Target, a heme-binding protein from Bacillales: MRKLGLQTAKKLIDGAEQEARRIGVPMVITVVDDGGNLVAAHRMDDALLASVDISLNKAWTAVALKMSTAQLASEASTDGELYGIHATNHGRVVIFGGGIPLHQNGRIVGAVGVSGGSVNEDVQVAEAAVRVYEQLEASCGDGDSPKGEHA

Starting design, a 71-residue minibinder: GLSPAELAEQIAVLEMFLQILEDNVPGIKSDDNAPIEIVIEYDGEERSFPGETGKEAYQKMKARLAELRAQ

Predicted complex (target, then binder):
């Protein structure tokens, strides 16, 4: 299994940053590997101080629980099976959207976490990073390296 | 230079990233971690803290923090 590396993480962050600038919301964007270890982070100008920690923990939560933090939010509601999960792991588990796992061949290889706007805006920016990742994976999965995939 | 508020903000952001690395990257201070990069933007200027190892990136951020604290 190939570990998610810095070159790939920077491309994901680049895509997320472009989306954040397009919608006009300053974000912190963090990518972690399959162990939940920080690979790269980008703090946009004027982004919330708290979003430095929150973006990391969204990415970490997505790896650690193998689901997006948006999915976790529905399961962690007061009527959900996982109510109270946010109090575990020393408060590190984030139960609102903006963290999304990254898959390679059906296995999680890392995650992206985005924080700085509304939950919907955070998810939108995180999804932009995921789309970049999926494009990179699709090109590799088609057998050959099309021009530009290694940049 | 920076206003007192701008200086405090830049220090707080760096302190938070440094704490995150210390808490979440095993051996960040001593050893062969994978490459890491943290980019922080202020007033349209990006400041990158790259490293061929995580330790290198960590040390660059510590150096910047010391520089800001000396102001």
């Amino acid at each position: 299994m190939r570990k998610l590396g810095l070159q790939t993480a920077k491309k994901l962050i680049d895509g997320a940053e472009q989306e954040a600038r397009r919608i006009g919301v300053p974000m912190v964007i963090t990518v972690v590997d399959d162990g939940g270890n920080l690979v790269a982070a980008h703090r946009m100008d004027d982004a919330l101080l708290a979003s430095v920690d929150i973006s990391l923990n969204k990415a970490w939560t997505a790896v650690a629980l193998k689901m997006s933090t948006a999915q976790l939010a529905s399961e962690a509601s007061t009527d959900g099976e996982l109510y109270g999960i946010h109090a575990t792991n020393h408060g590190r588990v984030v139960i609102f959207g903006g963290g999304i796992p990254l898959h390679q061949n059906g296995r999680i290889v890392g995650a992206v976490g985005v924080s700085g706007g509304s939950v919907n805006e955070d998810v939108q920016v995180a999804e932009a990073a995921v789309r970049v990742y999926e494009q990179l994976e699709a090109s590799c999965g088609d057998g050959d390296s099309p021009k530009g995939e290694h940049a | 230079g920076l206003s007192p508020a701008e200086l405090a903000e830049q220090i707080a952001v760096l302190e938070m990233f440094l704490q995150i690395l210390e808490d979440n990257v095993p051996g960040i201070k001593s050893d062969d971690n994978a490459p890491i990069e943290i980019v922080i933007e202020y007033d349209g200027e990006e400041r990158s803290f790259p490293g061929e190892t995580g330790k290198e990136a960590y040390q660059k951020m510590k150096a910047r923090l010391a520089e800001l604290r000396a102001q």

The site centers on a target strand, V39 to R43. Helices flank it, presenting L6, K10, E17 and R21 on one side and L49, V52 and L56 on the other. The binder pairs its first strand with the target's and lays its first helix alongside. All structures here are modeled, so every effect on binding is a prediction rather than a measurement. Each trial mutates the parent sequence, the best binder up to that point.

Trial 1 combines P35V, I38L and E46R. Binder P35 rests on target L6, I38 grazes target L38 and A41, and E46 lies near the like-charged target E17. Computed binding goes down sharply. The arginine forms a salt bridge with E17 but also approaches target R21, while the valine only brushes L6. The new charge pair may not repay those costs.

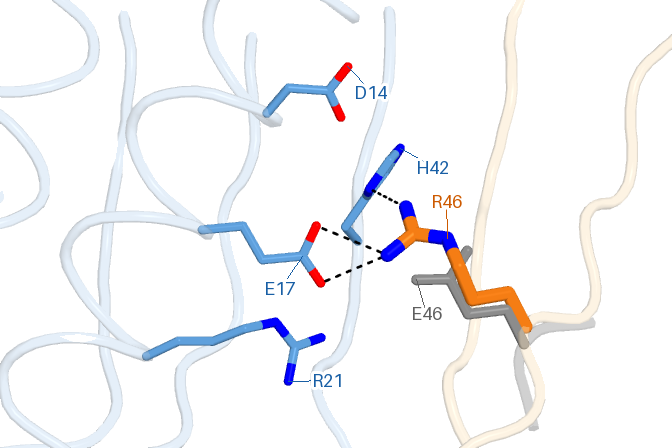
E46R near target E17, R21 and H42, with the old side chain gray, the new one orange and target residues blue. Only one of the repeated predictions is pictured each time, with dashes for its possible hydrogen bonds; the text counts only contacts that most of the models share.

Trial 2 makes F17L and E41D. Binder F17, on the helix, covers target A41, R43 and V52; E41, on the strand, forms a salt bridge with target R21 and backbone hydrogen bonds with R43. The variant comes out far behind in the prediction. Aspartate keeps the bridge but loses one bond to R43, and leucine reaches only V52, probably leaving the patch underfilled.

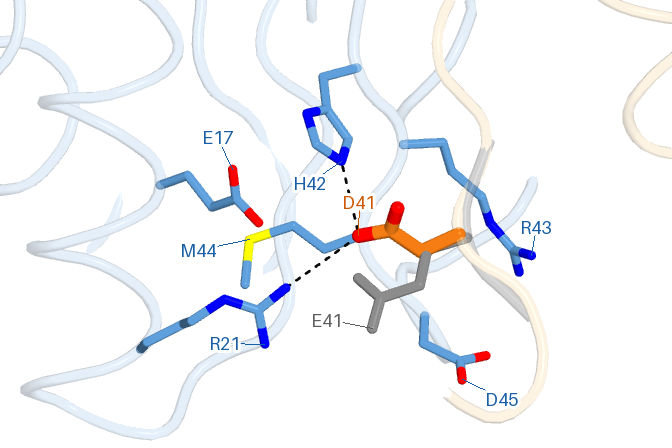
E41D beside target R21, H42 and R43.

Trial 3 pairs E41D with E46F, shortening the partner of target R21 and removing the charge near target E17. This is expected to be a weaker binder. Phenylalanine finds no lasting contact, while aspartate keeps the bridge and the bonds to R43. The milder loss than in trial 2 suggests that F17L did harm there, though neither trial isolates a mutation.

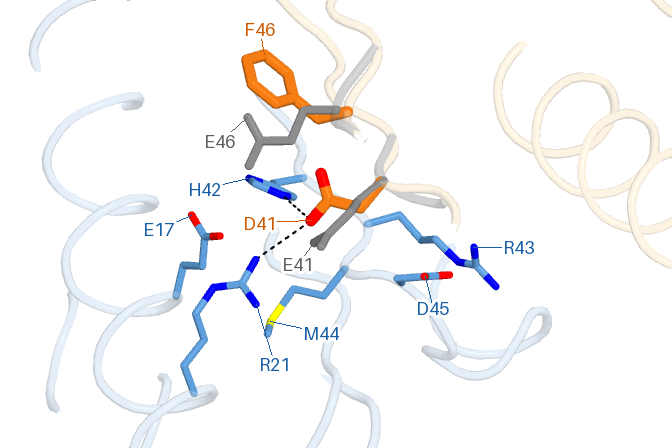
E41D and E46F with target E17, R21 and H42.

Trial 4 introduces N24M and K29E. Binder N24 hydrogen-bonds to target R92, and K29 has no regular partner. The design comes out ahead in the prediction and becomes the parent sequence. Methionine lies against target N37, the backbone of binder V25 bonds to N37, and binder I20 and I36 meet target L38. A snugger fit along this loop may explain the gain, although E29 could contribute without touching the target.

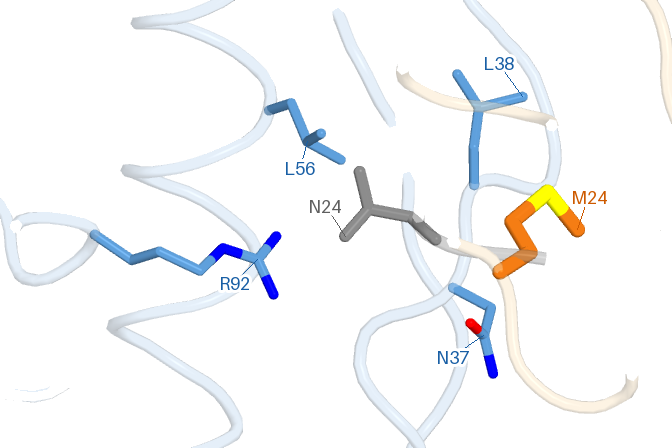
N24M among target N37, L38, L56 and R92.

Trial 5 makes V25Y, V39E and I40L. Binder V25 bonds to target N37, V39 pairs with the target strand beside H42, and I40 leans on target R43. Computed binding drops steeply. Glutamate gains a hydrogen bond to H42, but the N37 bond disappears and both position 40 and binder F17 loosen from R43. Removing two β-branched residues may also unsettle the strand.

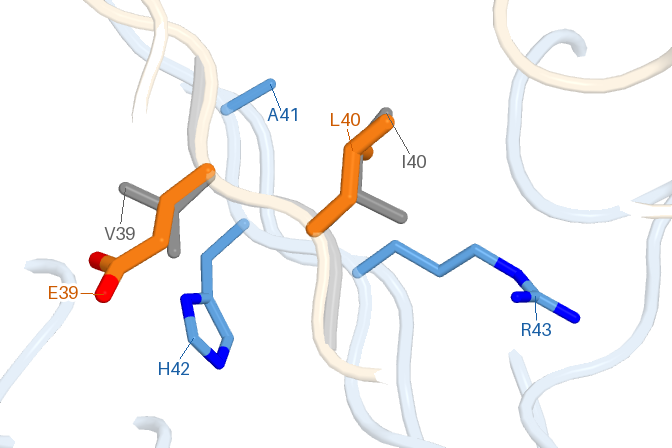
V39E and I40L opposite target A41, H42 and R43.

Trial 6 tests M16E and M24R. Binder M16 contacts target L49, V52 and D53, and M24 contacts target N37. Predicted binding stays about level, and the parent sequence is retained. Arginine lies along target L56 and R92 and hydrogen-bonds to N57, while glutamate sits near the negative D53. A gain and a penalty may be canceling.

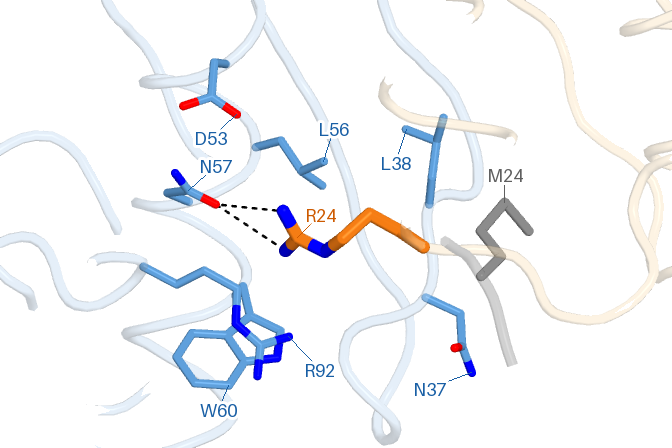
M24R with target N37, L56, N57 and R92.

Trial 7 combines E37S and I40W. Binder E37 rests on target L6, forms a salt bridge with K10 and pairs with the backbone of target V39 and A41; I40 touches target R43. A much weaker binder is expected. Serine keeps the backbone pairing and tryptophan still meets R43, so the lost K10 bridge is a plausible cause.

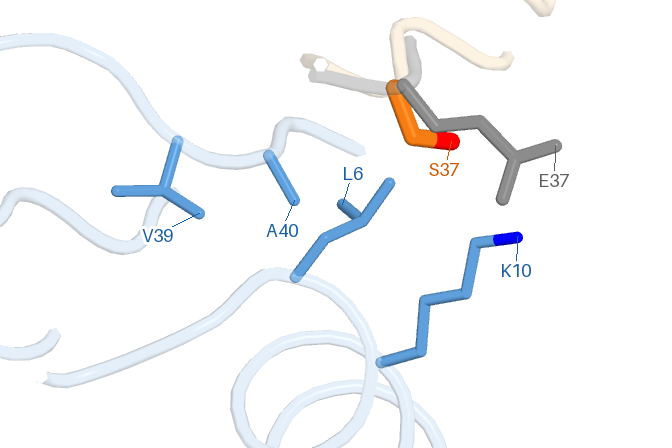
E37S near target L6, K10 and V39.

Trial 8 makes E37K, reversing the charge facing target K10, and G44F, at a loop residue whose backbone bonds to target D45. The variant falls far behind in the prediction, and its position on the target is too uncertain for contacts to be read. Repulsion between lysines could be responsible, as could strain in a turn deprived of glycine.

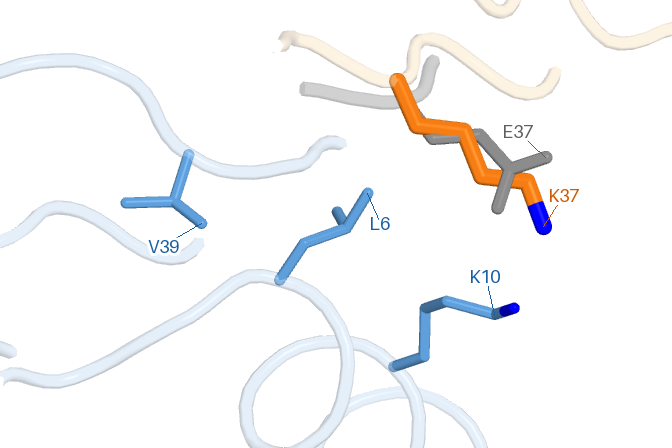
E37K with target L6, K10 and V39.

Trial 9 brings together E41H, Y42F and E46R. Binder E41 bridges to target R21, Y42 lies against target R43, and E46 is near target E17. Computed binding goes down by a wide margin. Phenylalanine preserves the R43 contact, but histidine gives up the bridge, and arginine merely grazes target H42. Leaving R21 without its acidic partner is probably costly.

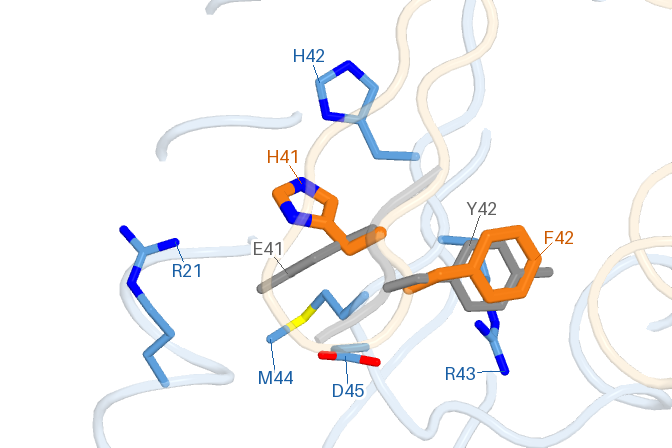
E41H and Y42F beside target R21, R43 and D45.

Trial 10 pairs A12K, at a residue touching target L49, with E41M, again replacing the partner of target R21. This design is expected to bind much more weakly. Lysine still meets L49, and methionine still lies against target M44 and D45, but the bridge and one R43 bond vanish. Similar length seems a poor substitute for the carboxylate.

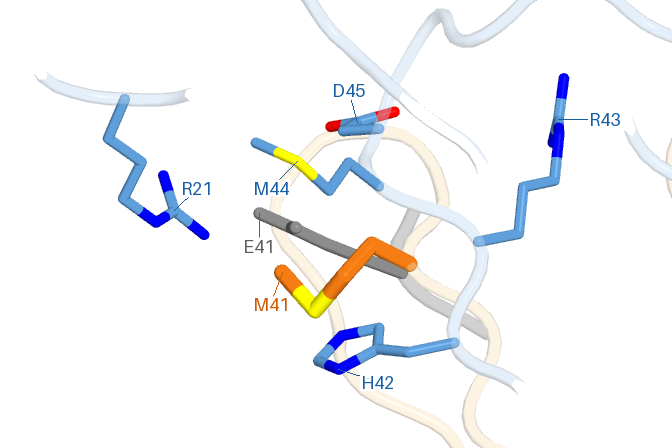
E41M with target R21, R43, M44 and D45.

Trial 11 makes P35K, E37P and I38T at the start of the binder strand, where the old residues contact target L6, K10 and L38. It comes out far behind in the prediction, with no reliable placement on the target. Proline lacks both an amide hydrogen and a charge, so it would be expected to disrupt the strand pairing as well as the K10 bridge.

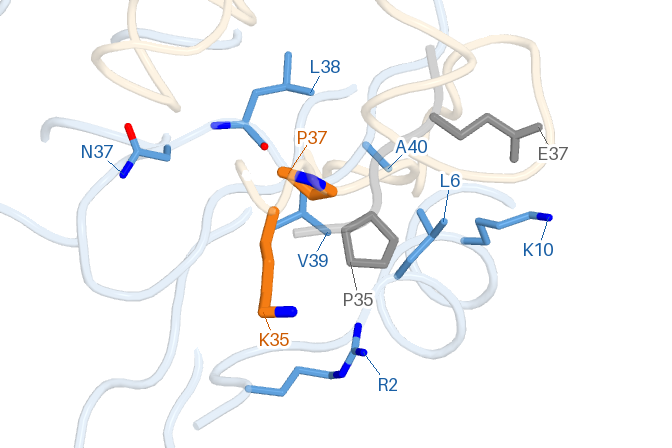
E37P and P35K near target L6, K10 and V39, with the variant laid onto the parent's pose.

Trial 12 tests V25H and I36F. Binder V25 bonds to target N37, and I36 covers target L38 and V39. Computed binding is essentially unchanged, and neither mutation is kept. Histidine rests against N37 and phenylalanine covers the same pair as isoleucine, suggesting room for rings at this edge.

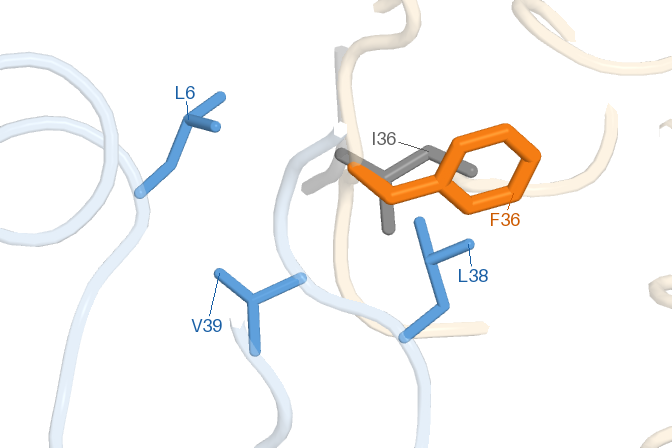
I36F beside target L6, L38 and V39.

Trial 13 combines F17W, over target A41, R43 and V52, with V25N, beside target N37. The variant draws about level in the prediction, so the parent sequence stays. Tryptophan additionally reaches target V28, and asparagine bonds to the backbone of target L38, but binder I20, M24 and I36 lose contacts with the same loop. The exchange appears roughly even.

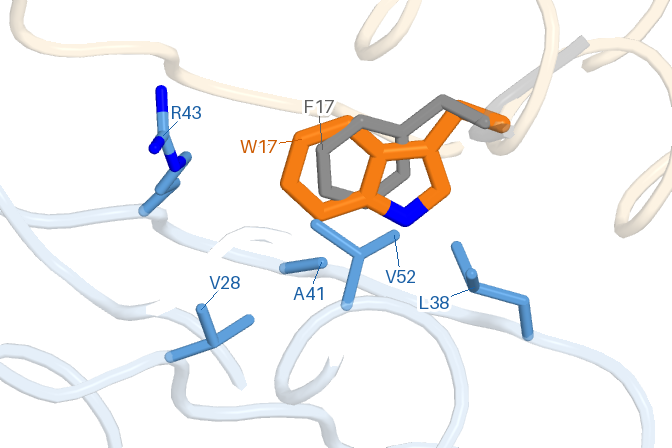
F17W among target V28, A41, R43 and V52.

Trial 14 repeats F17W with M16I and E46G. Binder M16 spans target L49, V52 and D53, while E46 lies near target E17. Computed binding falls sharply. Isoleucine keeps only V52, and tryptophan trades target R43 for L38. Since tryptophan was tolerated before, the likelier causes are the shorter reach at 16 or a glycine loosening the binder's second strand.

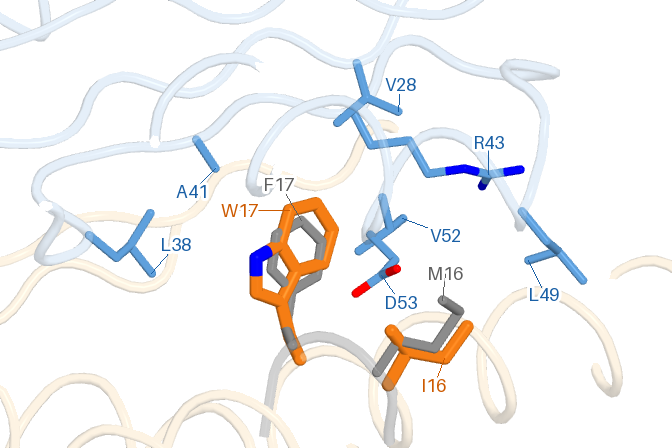
F17W and M16I with target L38, A41, L49 and V52.

Trial 15 makes I36R, Y42I and D43Y. Binder I36 contacts target L38 and V39, Y42 contacts target R43, and D43 bonds through its backbone to target D45 despite their like charges. A far weaker binder is predicted. Arginine leaves V39 for N37 and the L38 backbone, and isoleucine scarcely reaches R43. Lost nonpolar contact may outweigh the relief of repulsion at D45.

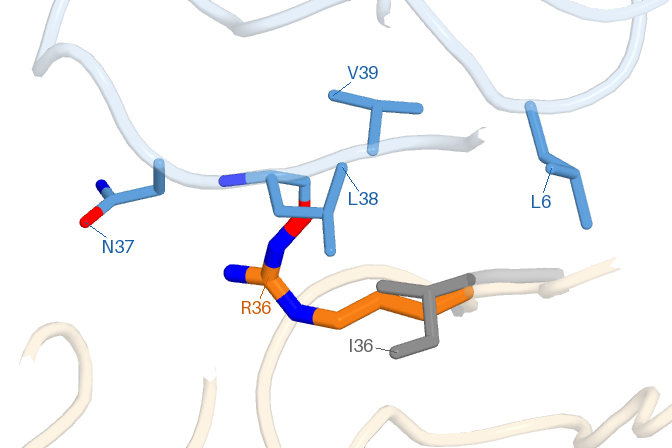
I36R near target N37, L38 and V39.

Trial 16 introduces M16K, M24R and N33V. Binder M16 touches target L49, V52 and D53, M24 touches target N37, and N33 has no consistent contact. Computed binding goes up, and this becomes the parent sequence. Lysine's carbon chain covers L49 and V52, while arginine again lies along target L56 and R92 and bonds to N57. Comparison with trial 6 suggests that lysine suits the neighborhood of D53 better than glutamate, though V33, which makes no steady contact, also differs.

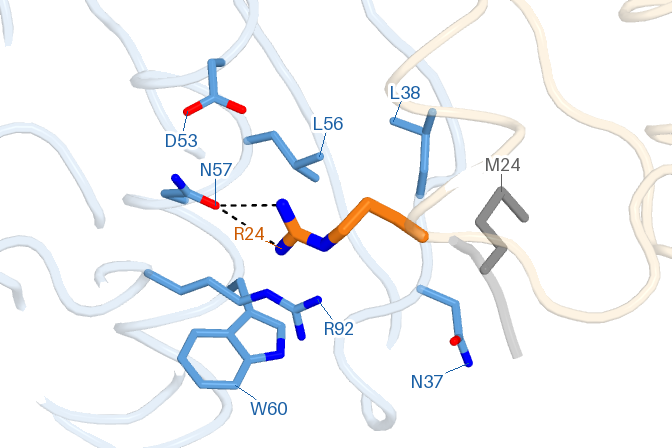
M24R beside target L56, N57, W60 and R92.

Trial 17 combines R24N, I38V and V39I. Binder R24 engages target L56, N57 and R92, I38 brushes target L38 and A41, and V39 lies against target H42. The design comes out behind in the prediction. The strand substitutions keep their contacts, but asparagine offers only a hydrogen bond to R92, so the lost reach at 24 is the likeliest explanation.

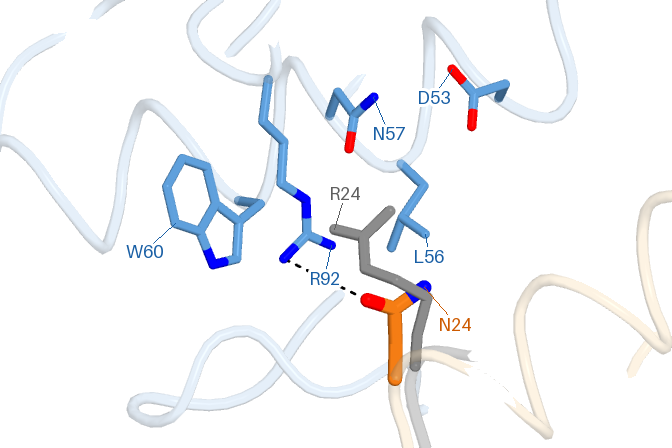
R24N with target L56, N57 and R92.

Trial 18 makes K16R, I36L and V39L, at residues touching target L49 and V52, L38, and H42, respectively. It is expected to be a weaker binder. Arginine adds a salt bridge with target D53, and both leucines maintain the old contacts, so the interface does not explain the decline.

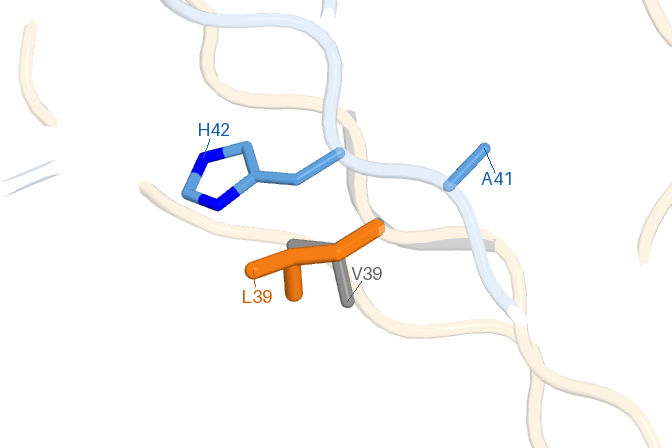
V39L opposite target A41 and H42.

The best design overall comes from trial 16 and carries M16K, N24R, K29E and N33V relative to the start: GLSPAELAEQIAVLEKFLQILEDRVPGIESDDVAPIEIVIEYDGEERSFPGETGKEAYQKMKARLAELRAQ

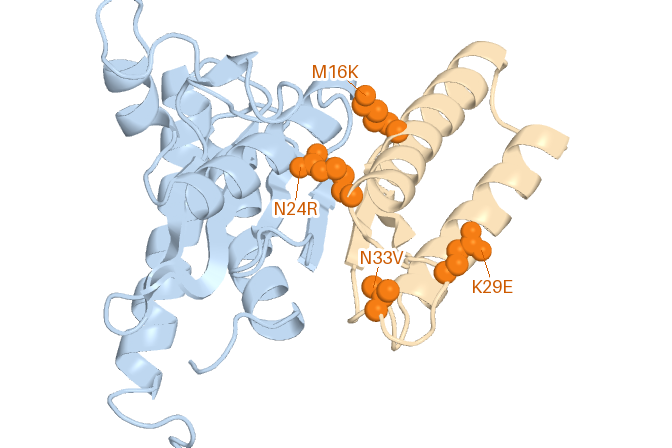
The final complex, with the target pale blue, the binder pale orange and side chains that differ from the start as orange spheres.

The predictions favor a binder strand paired with the target's V39 to R43 through binder positions 37, 39 and 41. Glutamates at 37 and 41 meet target K10 and R21, with valine between them. Every variant replacing any of these three lost ground, though always alongside other mutations.

On the binder helix, the predictions favor an aromatic residue at 17 and isoleucine at 20, over target A41, V52 and L56. Long side chains suit the flanks: lysine at 16 across target L49 and V52, and arginine at 24 reaching L56 and N57. Binder positions 25 and 36 appear more forgiving, accepting histidine and phenylalanine together. The changes to avoid are proline or glycine in the strands, loss or reversal of the charges facing K10 and R21, and smaller side chains over the nonpolar patch. An added salt bridge does not by itself assure better predicted binding.